Substitutions in a nanobody designed against ribosomal protein bS6

The starting design was a nanobody (VHH) that lay with its three CDR loops against the β-sheet of bS6, a protein of the bacterial small ribosomal subunit. All structures and binding outcomes described here were computed by a predictive model, not measured.

Target: MQNSSYEVVFIVKPDAAEETLKGILQKVRDTIGGLKGEVAGADEWGKRQFAYLIRNYQDGYYFLVTFSGAPSVPKEVERTLRLNENVLRYQTVRIIREKSAAATRESQEVKSV

Starting design: QVQLVESGGGVVQAGGSLRLSCAASGSISYIIVMAWYRQAPGNVRRLVAAIEVIFGGINYEDSVRGRFTISRDNAENTVSLQMNSLKPEDTAIYYCNVEYYSYRSGRIVDSWGQGTQVTVSS

The predicted pose of the binder on its target:
Amino acid sequence: MQNSSYEVVFIVKPDAAEETLKGILQKVRDTIGGLKGEVAGADEWGKRQFAYLIRNYQDGYYFLVTFSGAPSVPKEVERTLRLNENVLRYQTVRIIREKSAAATRESQEVKSV
Amino acid sequence: QVQLVESGGGVVQAGGSLRLSCAASGSISYIIVMAWYRQAPGNVRRLVAAIEVIFGGINYEDSVRGRFTISRDNAENTVSLQMNSLKPEDTAIYYCNVEYYSYRSGRIVDSWGQGTQVTVSS
């Protein structure tokens, strides 16, 4: 099975309790591990003010999770985040460059053949 | 450290147009926001327009909405500000601002351009 590297950035409501924040992060880790993926890194960027309101919030907690696995892994991670009412936004990208031990994109030679 | 190069400022008559451009280069990990701010003499620097790069949201100061358009070129890490229907009160130094996650420092930081003068004459 060919594994790819991914990053997901997600934002959590600013009024979420610390245990809720850690629970969301743990659930993301568990989702990745349950699909035989591997978490390469998890960074808490902290609370950040937005340049505009997101669902009437002026700020939120930003998280970056870097992981690898089959293509089903990022789909299930996004489903997990979409279903959590405390998650304001999320975005996943595939990495093939030297970002957190993973490339920004998978090798183009493999993909273009 | 991210370096920002601004261009496109100048002098224009009221009702005219200008296009500002800002290119970001250097050790950029993840760009989060690209924005334009302005500072008129005797005033604080204020947000004019911003793009949330990851999520795509766009915000404008109320006084420029409908007249200014912010845009970015993903391939070149460039943000532009198209300024139409310019008024004398738009006269200011315009600054490019980029917020990004620095893998090296492990936190969100920002960088500022040196500023470009926009002068709108009556």

Numbering runs sequentially along each chain, not by an antibody scheme. In CDR1, Tyr30 hydrogen-bonded to target Glu7 and packed against target Trp45 and Leu64. In CDR2, Ile54 and Phe55 covered target Val9, with Phe55 extending to Ile11 and Arg89 through Gln91. Binder Ile32, Tyr101 and Ile108 also met Trp45, while binder Glu52 and Glu99 formed salt bridges with target Arg48. Each mutant was built on and compared with the best design so far, called the template. All substitutions were in the binder.

Changing tyrosine 30 to leucine and glutamate 99 to arginine gave a poorer predicted binder. It could not be placed with confidence. Leucine cannot hydrogen-bond to target Glu7, and arginine put positive charge where a salt bridge to target Arg48 had been, so either could have contributed.

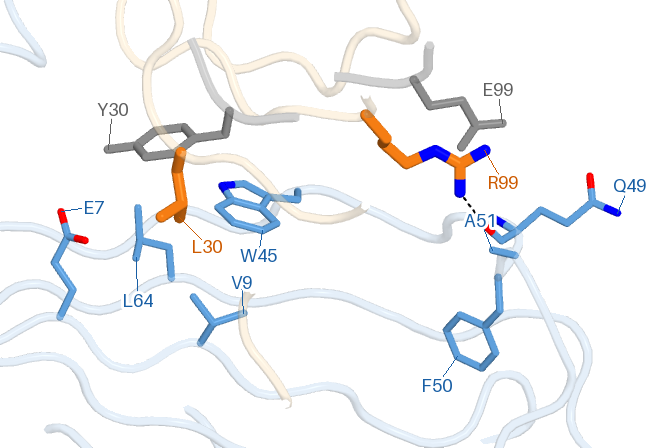
Tyrosine 30 to leucine and glutamate 99 to arginine near target Glu7 and Trp45, with old side chains gray, new ones orange and target residues blue. These views use one predicted model apiece and draw its polar contacts as dashes; the text goes by what most predictions agree on, which may be fewer bonds.

With tyrosine 30 to tryptophan and isoleucine 54 to leucine, predicted binding was about the same. Trp30 kept the bond to target Glu7, and both new residues reached more of the sheet, including Gln91. However, the pose shifted and binder Glu52 lost its bridge to Arg48, perhaps offsetting the added packing.

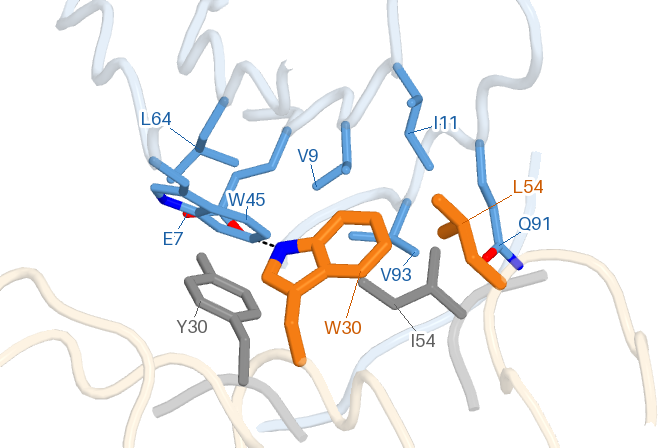
Tyrosine 30 to tryptophan and isoleucine 54 to leucine, with target Glu7, Val9 and Gln91.

Tyrosine 101 to leucine with tyrosine 103 to glycine was predicted to impair binding. No reliable pose emerged. Tyr101 had rested on target Asp43, Trp45 and Leu64, whereas Tyr103 had only grazed the target, although glycine there may have loosened CDR3.

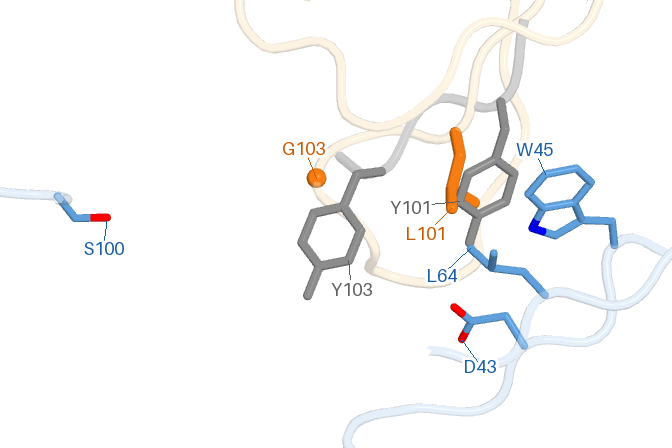
Tyrosine 101 to leucine and tyrosine 103 to glycine, with target Asp43, Trp45 and Leu64.

Substituting glutamate 99 to alanine and tyrosine 101 to isoleucine produced a large predicted gain. Ala99 packed on target Arg48 in place of the salt bridge, and Ile101 kept only Trp45. As the binder shifted, its Val33 reached Arg48, its Glu52 switched from Arg48 to Arg89, and its Ile108 formed a backbone-to-backbone hydrogen bond with Trp45. The smaller side chains may have let CDR3 settle against that strand. This mutant became the template.

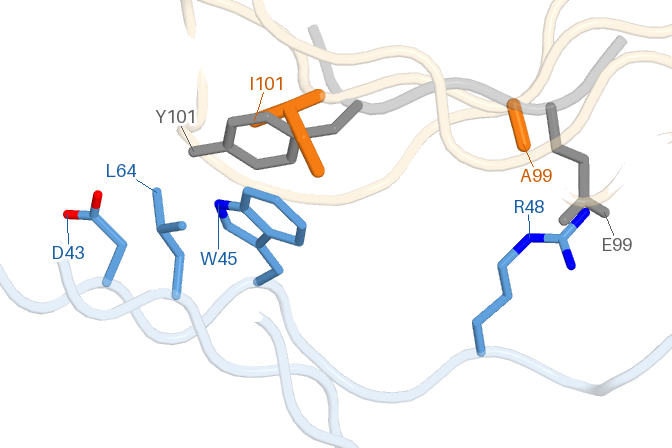
Glutamate 99 to alanine and tyrosine 101 to isoleucine, with target Trp45 and Arg48.

The mutant combining tyrosine 30 to alanine and glutamate 52 to tryptophan was a much poorer predicted binder. Its placement was uncertain. The pair removed the groups that bonded to target Glu7 and Arg89, along with the tyrosine ring that lay on Trp45.

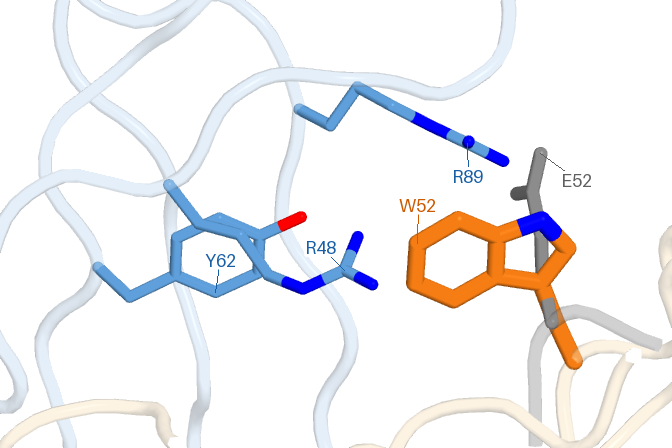
Glutamate 52 to tryptophan, overlaid on the template pose, with target Arg48, Tyr62 and Arg89.

Predicted binding was weaker after tyrosine 30 to leucine and valine 33 to phenylalanine. The binder adopted a different pose, in which Leu30 touched target Val93 instead of Glu7, Trp45 and Leu64. Phe33 found no lasting contact, perhaps being too large for the place valine had held against Arg48.

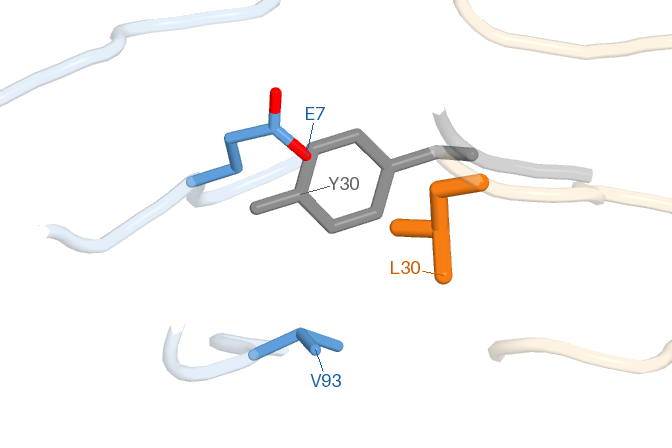
Tyrosine 30 to leucine, with the template overlaid on the new pose, beside target Glu7 and Val93.

Tyrosine 30 to threonine together with glycine 106 to tryptophan caused a large predicted loss. The binder sat differently, with Thr30 still hydrogen-bonded to target Glu7 but without tyrosine's packing. Gly106 had skimmed target Glu44 and Trp45, whereas Trp106 lay on Ala40 and Thr66.

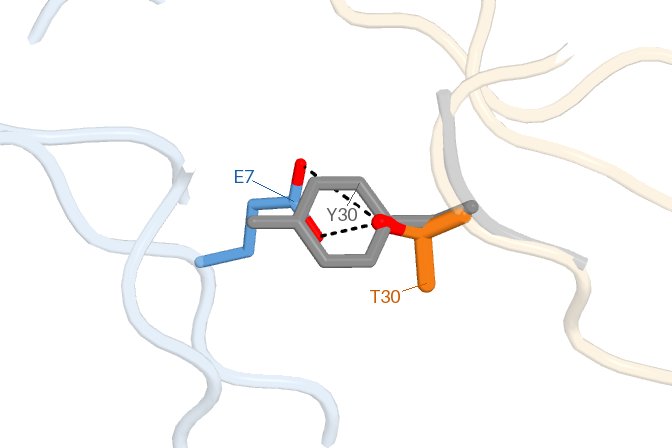
Tyrosine 30 to threonine, with the template overlaid on the new pose, beside target Glu7.

The modelled interaction grew stronger with isoleucine 28 to leucine and glycine 56 to lysine. Neither position held a steady target contact before or after, so direct contacts did not explain the result. The pose shifted, and binder Asn59 gained a hydrogen bond to target Tyr52. Both substitutions were carried forward.

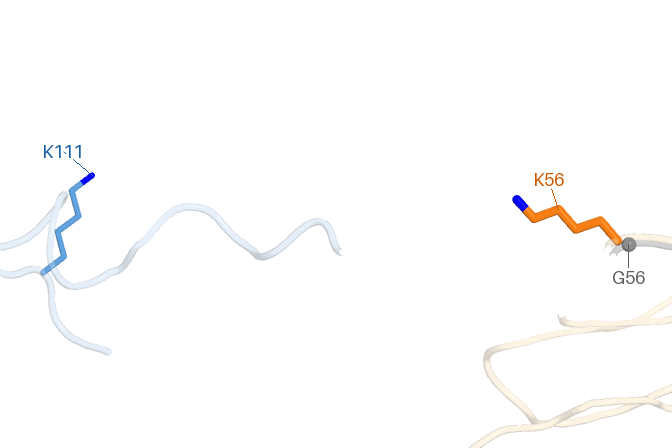
Glycine 56 to lysine, with target Lys111.

Isoleucine 101 to tyrosine and arginine 107 to glutamate left predicted binding essentially unchanged. Tyr101 packed on target Trp45 as isoleucine had, and position 107 remained peripheral. A shift in pose cost the Asn59 and Ile108 hydrogen bonds and the Ala99 packing, so the contacts did not account for the even result. The template was retained.

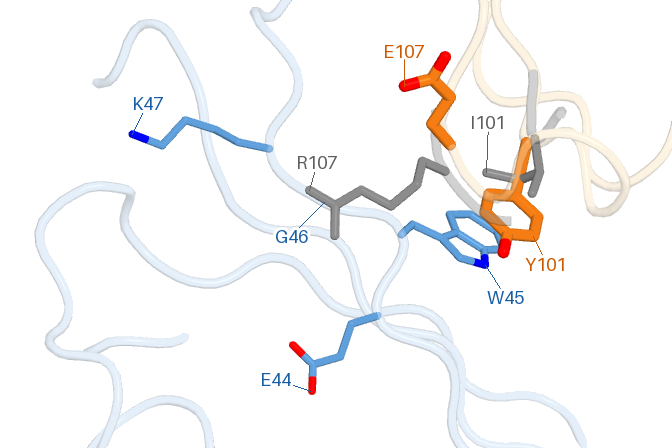
Isoleucine 101 to tyrosine and arginine 107 to glutamate, with target Glu44 through Lys47.

Glutamate 52 to tyrosine was predicted to impair binding severely. The model found no convincing pose. Binder Glu52 had hydrogen-bonded to and packed on target Tyr52 while pairing with Arg89. As with the tryptophan tried earlier, a bulky neutral ring probably could not replace a carboxylate there.

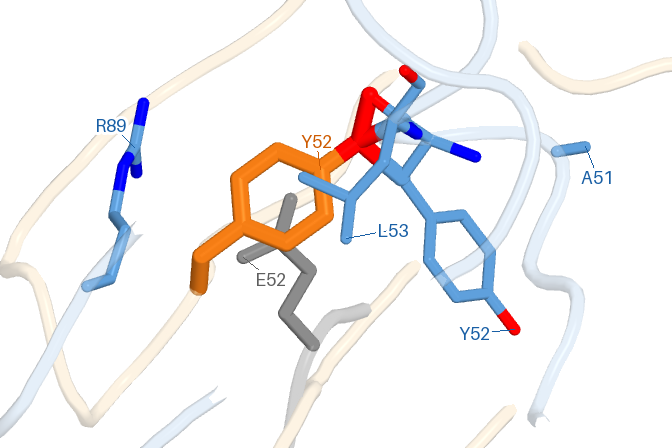
Glutamate 52 to tyrosine in the binder, with target Ala51, Tyr52 and Arg89.

A much poorer predicted binder resulted from tyrosine 30 to serine and aspartate 110 to threonine. Its position on the target was unresolved. Serine offered little surface to target Trp45 and Leu64, and threonine lacked the charge with which Asp110 had bridged to target Arg48.

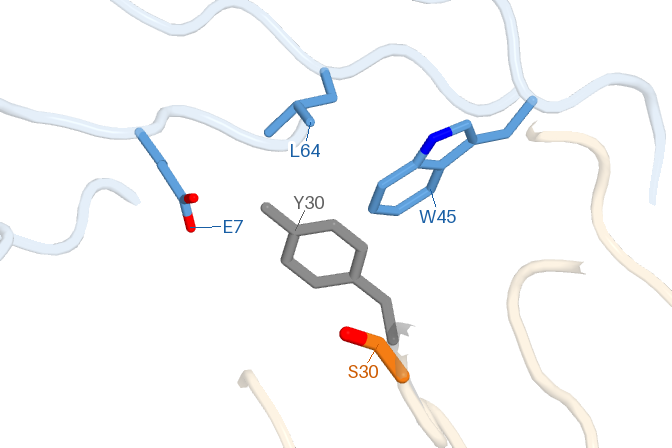
Tyrosine 30 to serine, overlaid on the template pose, with target Glu7, Trp45 and Leu64.

Arginine 107 to asparagine gave a predicted loss. Arg107 had brushed target Glu44 through Lys47, while Asn107 brushed only Glu44 and Trp45 in a shifted pose. Such light contacts explained little, and charge was not an obvious cause, since the mutant with glutamate there had held level.

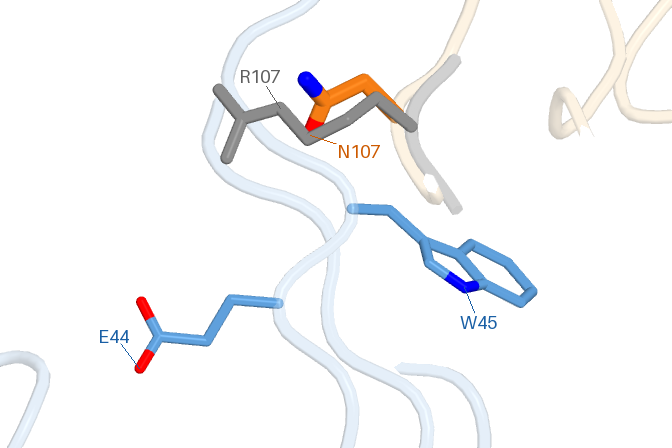
Arginine 107 to asparagine, with the template overlaid on the new pose, beside target Glu44 and Trp45.

Tyrosine 30 to arginine with isoleucine 101 to valine was predicted to improve binding. Arg30 replaced the hydrogen bond to target Glu7 with a salt bridge and still packed on Trp45, though no longer on Leu64. Val101 stayed on Trp45, and binder Arg107 joined it. The new charge pair was a plausible cause, but was not tested alone. This became the template.

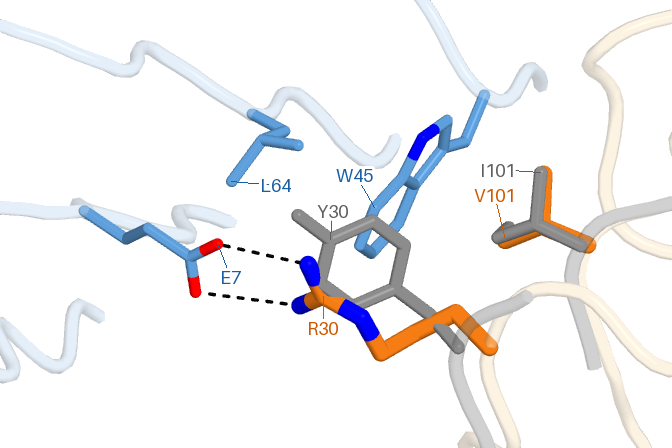
Tyrosine 30 to arginine and isoleucine 101 to valine, with target Glu7, Trp45 and Leu64.

Valine 101 to phenylalanine and isoleucine 108 to proline made the modelled interaction far weaker. Phe101 added packing on target Leu64, but Pro108 lost Arg48, Tyr62 and the backbone bond to Trp45, possibly because proline has no amide hydrogen to donate. The pose shifted, and packing by binder Val33, Ala99 and Arg107 disappeared.

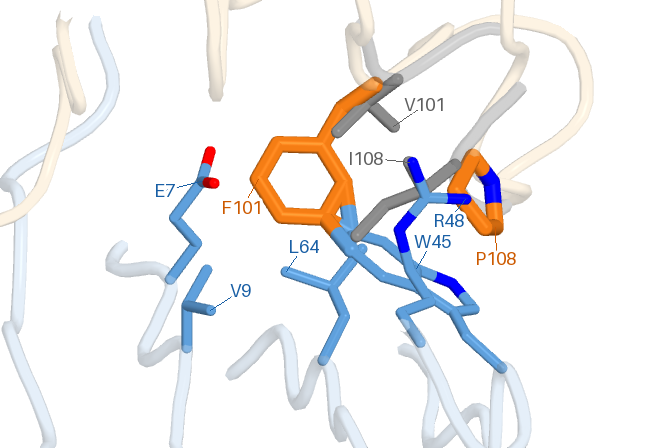
Valine 101 to phenylalanine and isoleucine 108 to proline, with the template overlaid on the new pose, beside target Trp45 and Arg48.

Predicted binding was much weaker with isoleucine 32 to leucine and isoleucine 108 to lysine. No dependable pose was obtained. Both isoleucines had packed on target Trp45 and Tyr62. Leucine may have fitted there less well, and lysine may have been repelled by nearby Arg48.

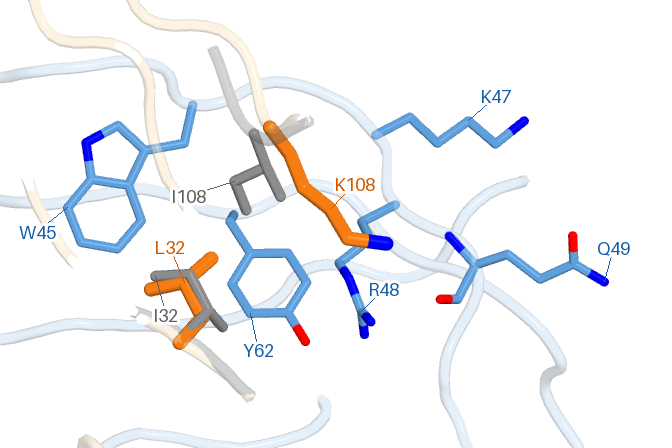
Isoleucine 32 to leucine and isoleucine 108 to lysine, overlaid on the template pose, with target Trp45, Arg48 and Tyr62.

Isoleucine 108 to alanine yielded a better predicted binder. Ala108 kept the backbone bond to target Trp45 and the contact with Arg48, but gave up packing on Trp45 and Tyr62, and binder Val33 left Arg48. The backbone bond thus appeared to matter more than side-chain bulk. The substitution was carried forward.

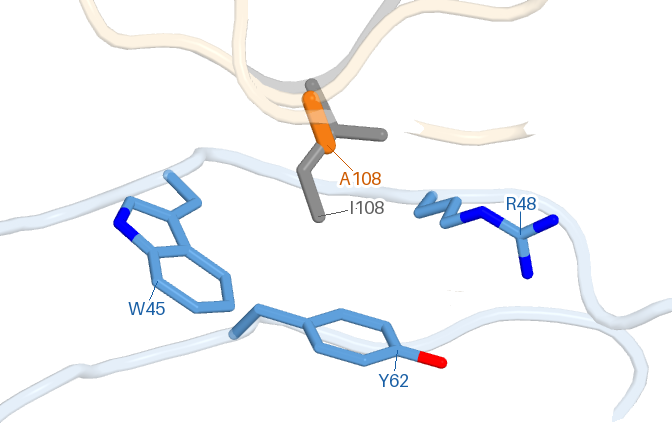
Isoleucine 108 to alanine, with target Trp45, Arg48 and Tyr62.

Isoleucine 32 to tryptophan and glycine 106 to leucine brought a large predicted loss. The binder could not be confidently positioned. Both substitutions added bulk beside target Trp45, which Ile32 had packed on and Gly106 had grazed, so crowding was a possible cause.

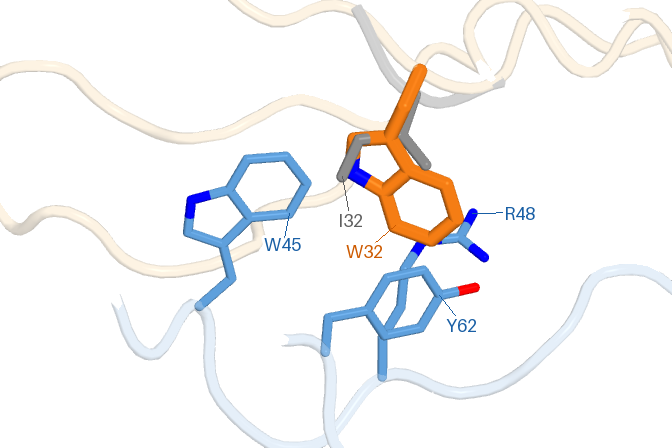
Isoleucine 32 to tryptophan, overlaid on the template pose, with target Trp45, Arg48 and Tyr62.

With glycine 106 to tyrosine, the modelled interaction became much weaker. The binder took another pose, with Tyr106 on target Ala40 and Thr66, as Trp106 had been. This single substitution suggested that the original pose needed glycine's small size or backbone flexibility beside Glu44 and Trp45.

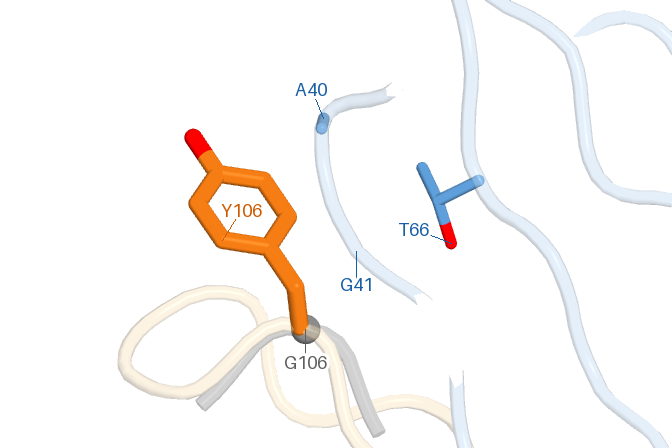
Glycine 106 to tyrosine, with the template overlaid on the new pose, beside target Ala40 and Thr66.

The best design carried Leu28, Arg30, Lys56, Ala99, Val101 and Ala108. It had a confidently modelled interface and was a far better predicted binder than the starting design.

Final design: QVQLVESGGGVVQAGGSLRLSCAASGSLSRIIVMAWYRQAPGNVRRLVAAIEVIFKGINYEDSVRGRFTISRDNAENTVSLQMNSLKPEDTAIYYCNVAYVSYRSGRAVDSWGQGTQVTVSS

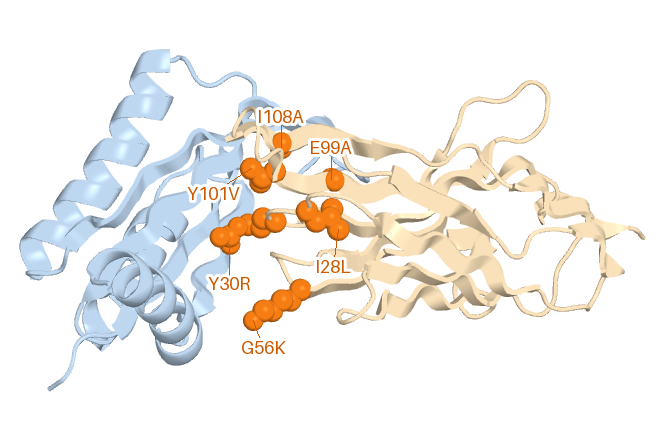
The final complex, with the target pale blue, the binder pale orange and side chains differing from the start as orange spheres.

Overall, the predictions favored a binder that surrounded target Trp45 with Arg30, Ile32, Ile54, Val101 and Arg107, and bonded to its backbone through a small residue at 108. They favored complementary charges nearby: Arg30 for target Glu7, Glu52 for target Arg89 and Asp110 for target Arg48. Binder Phe55, never varied, covered the hydrophobic patch at Val9 and Ile11, while binder Leu47, Glu52 and Asn59 met target Tyr52. Position 30 fared best with a long or aromatic side chain able both to bond to Glu7 and to pack on Trp45, and the best design had compact nonpolar residues at 99 and 101, although these positions were only changed in pairs. The predictions most clearly disfavored an aromatic ring replacing Glu52 or Gly106 and, less conclusively, short or purely nonpolar residues at 30, replacement of Ile32, and proline or lysine at 108.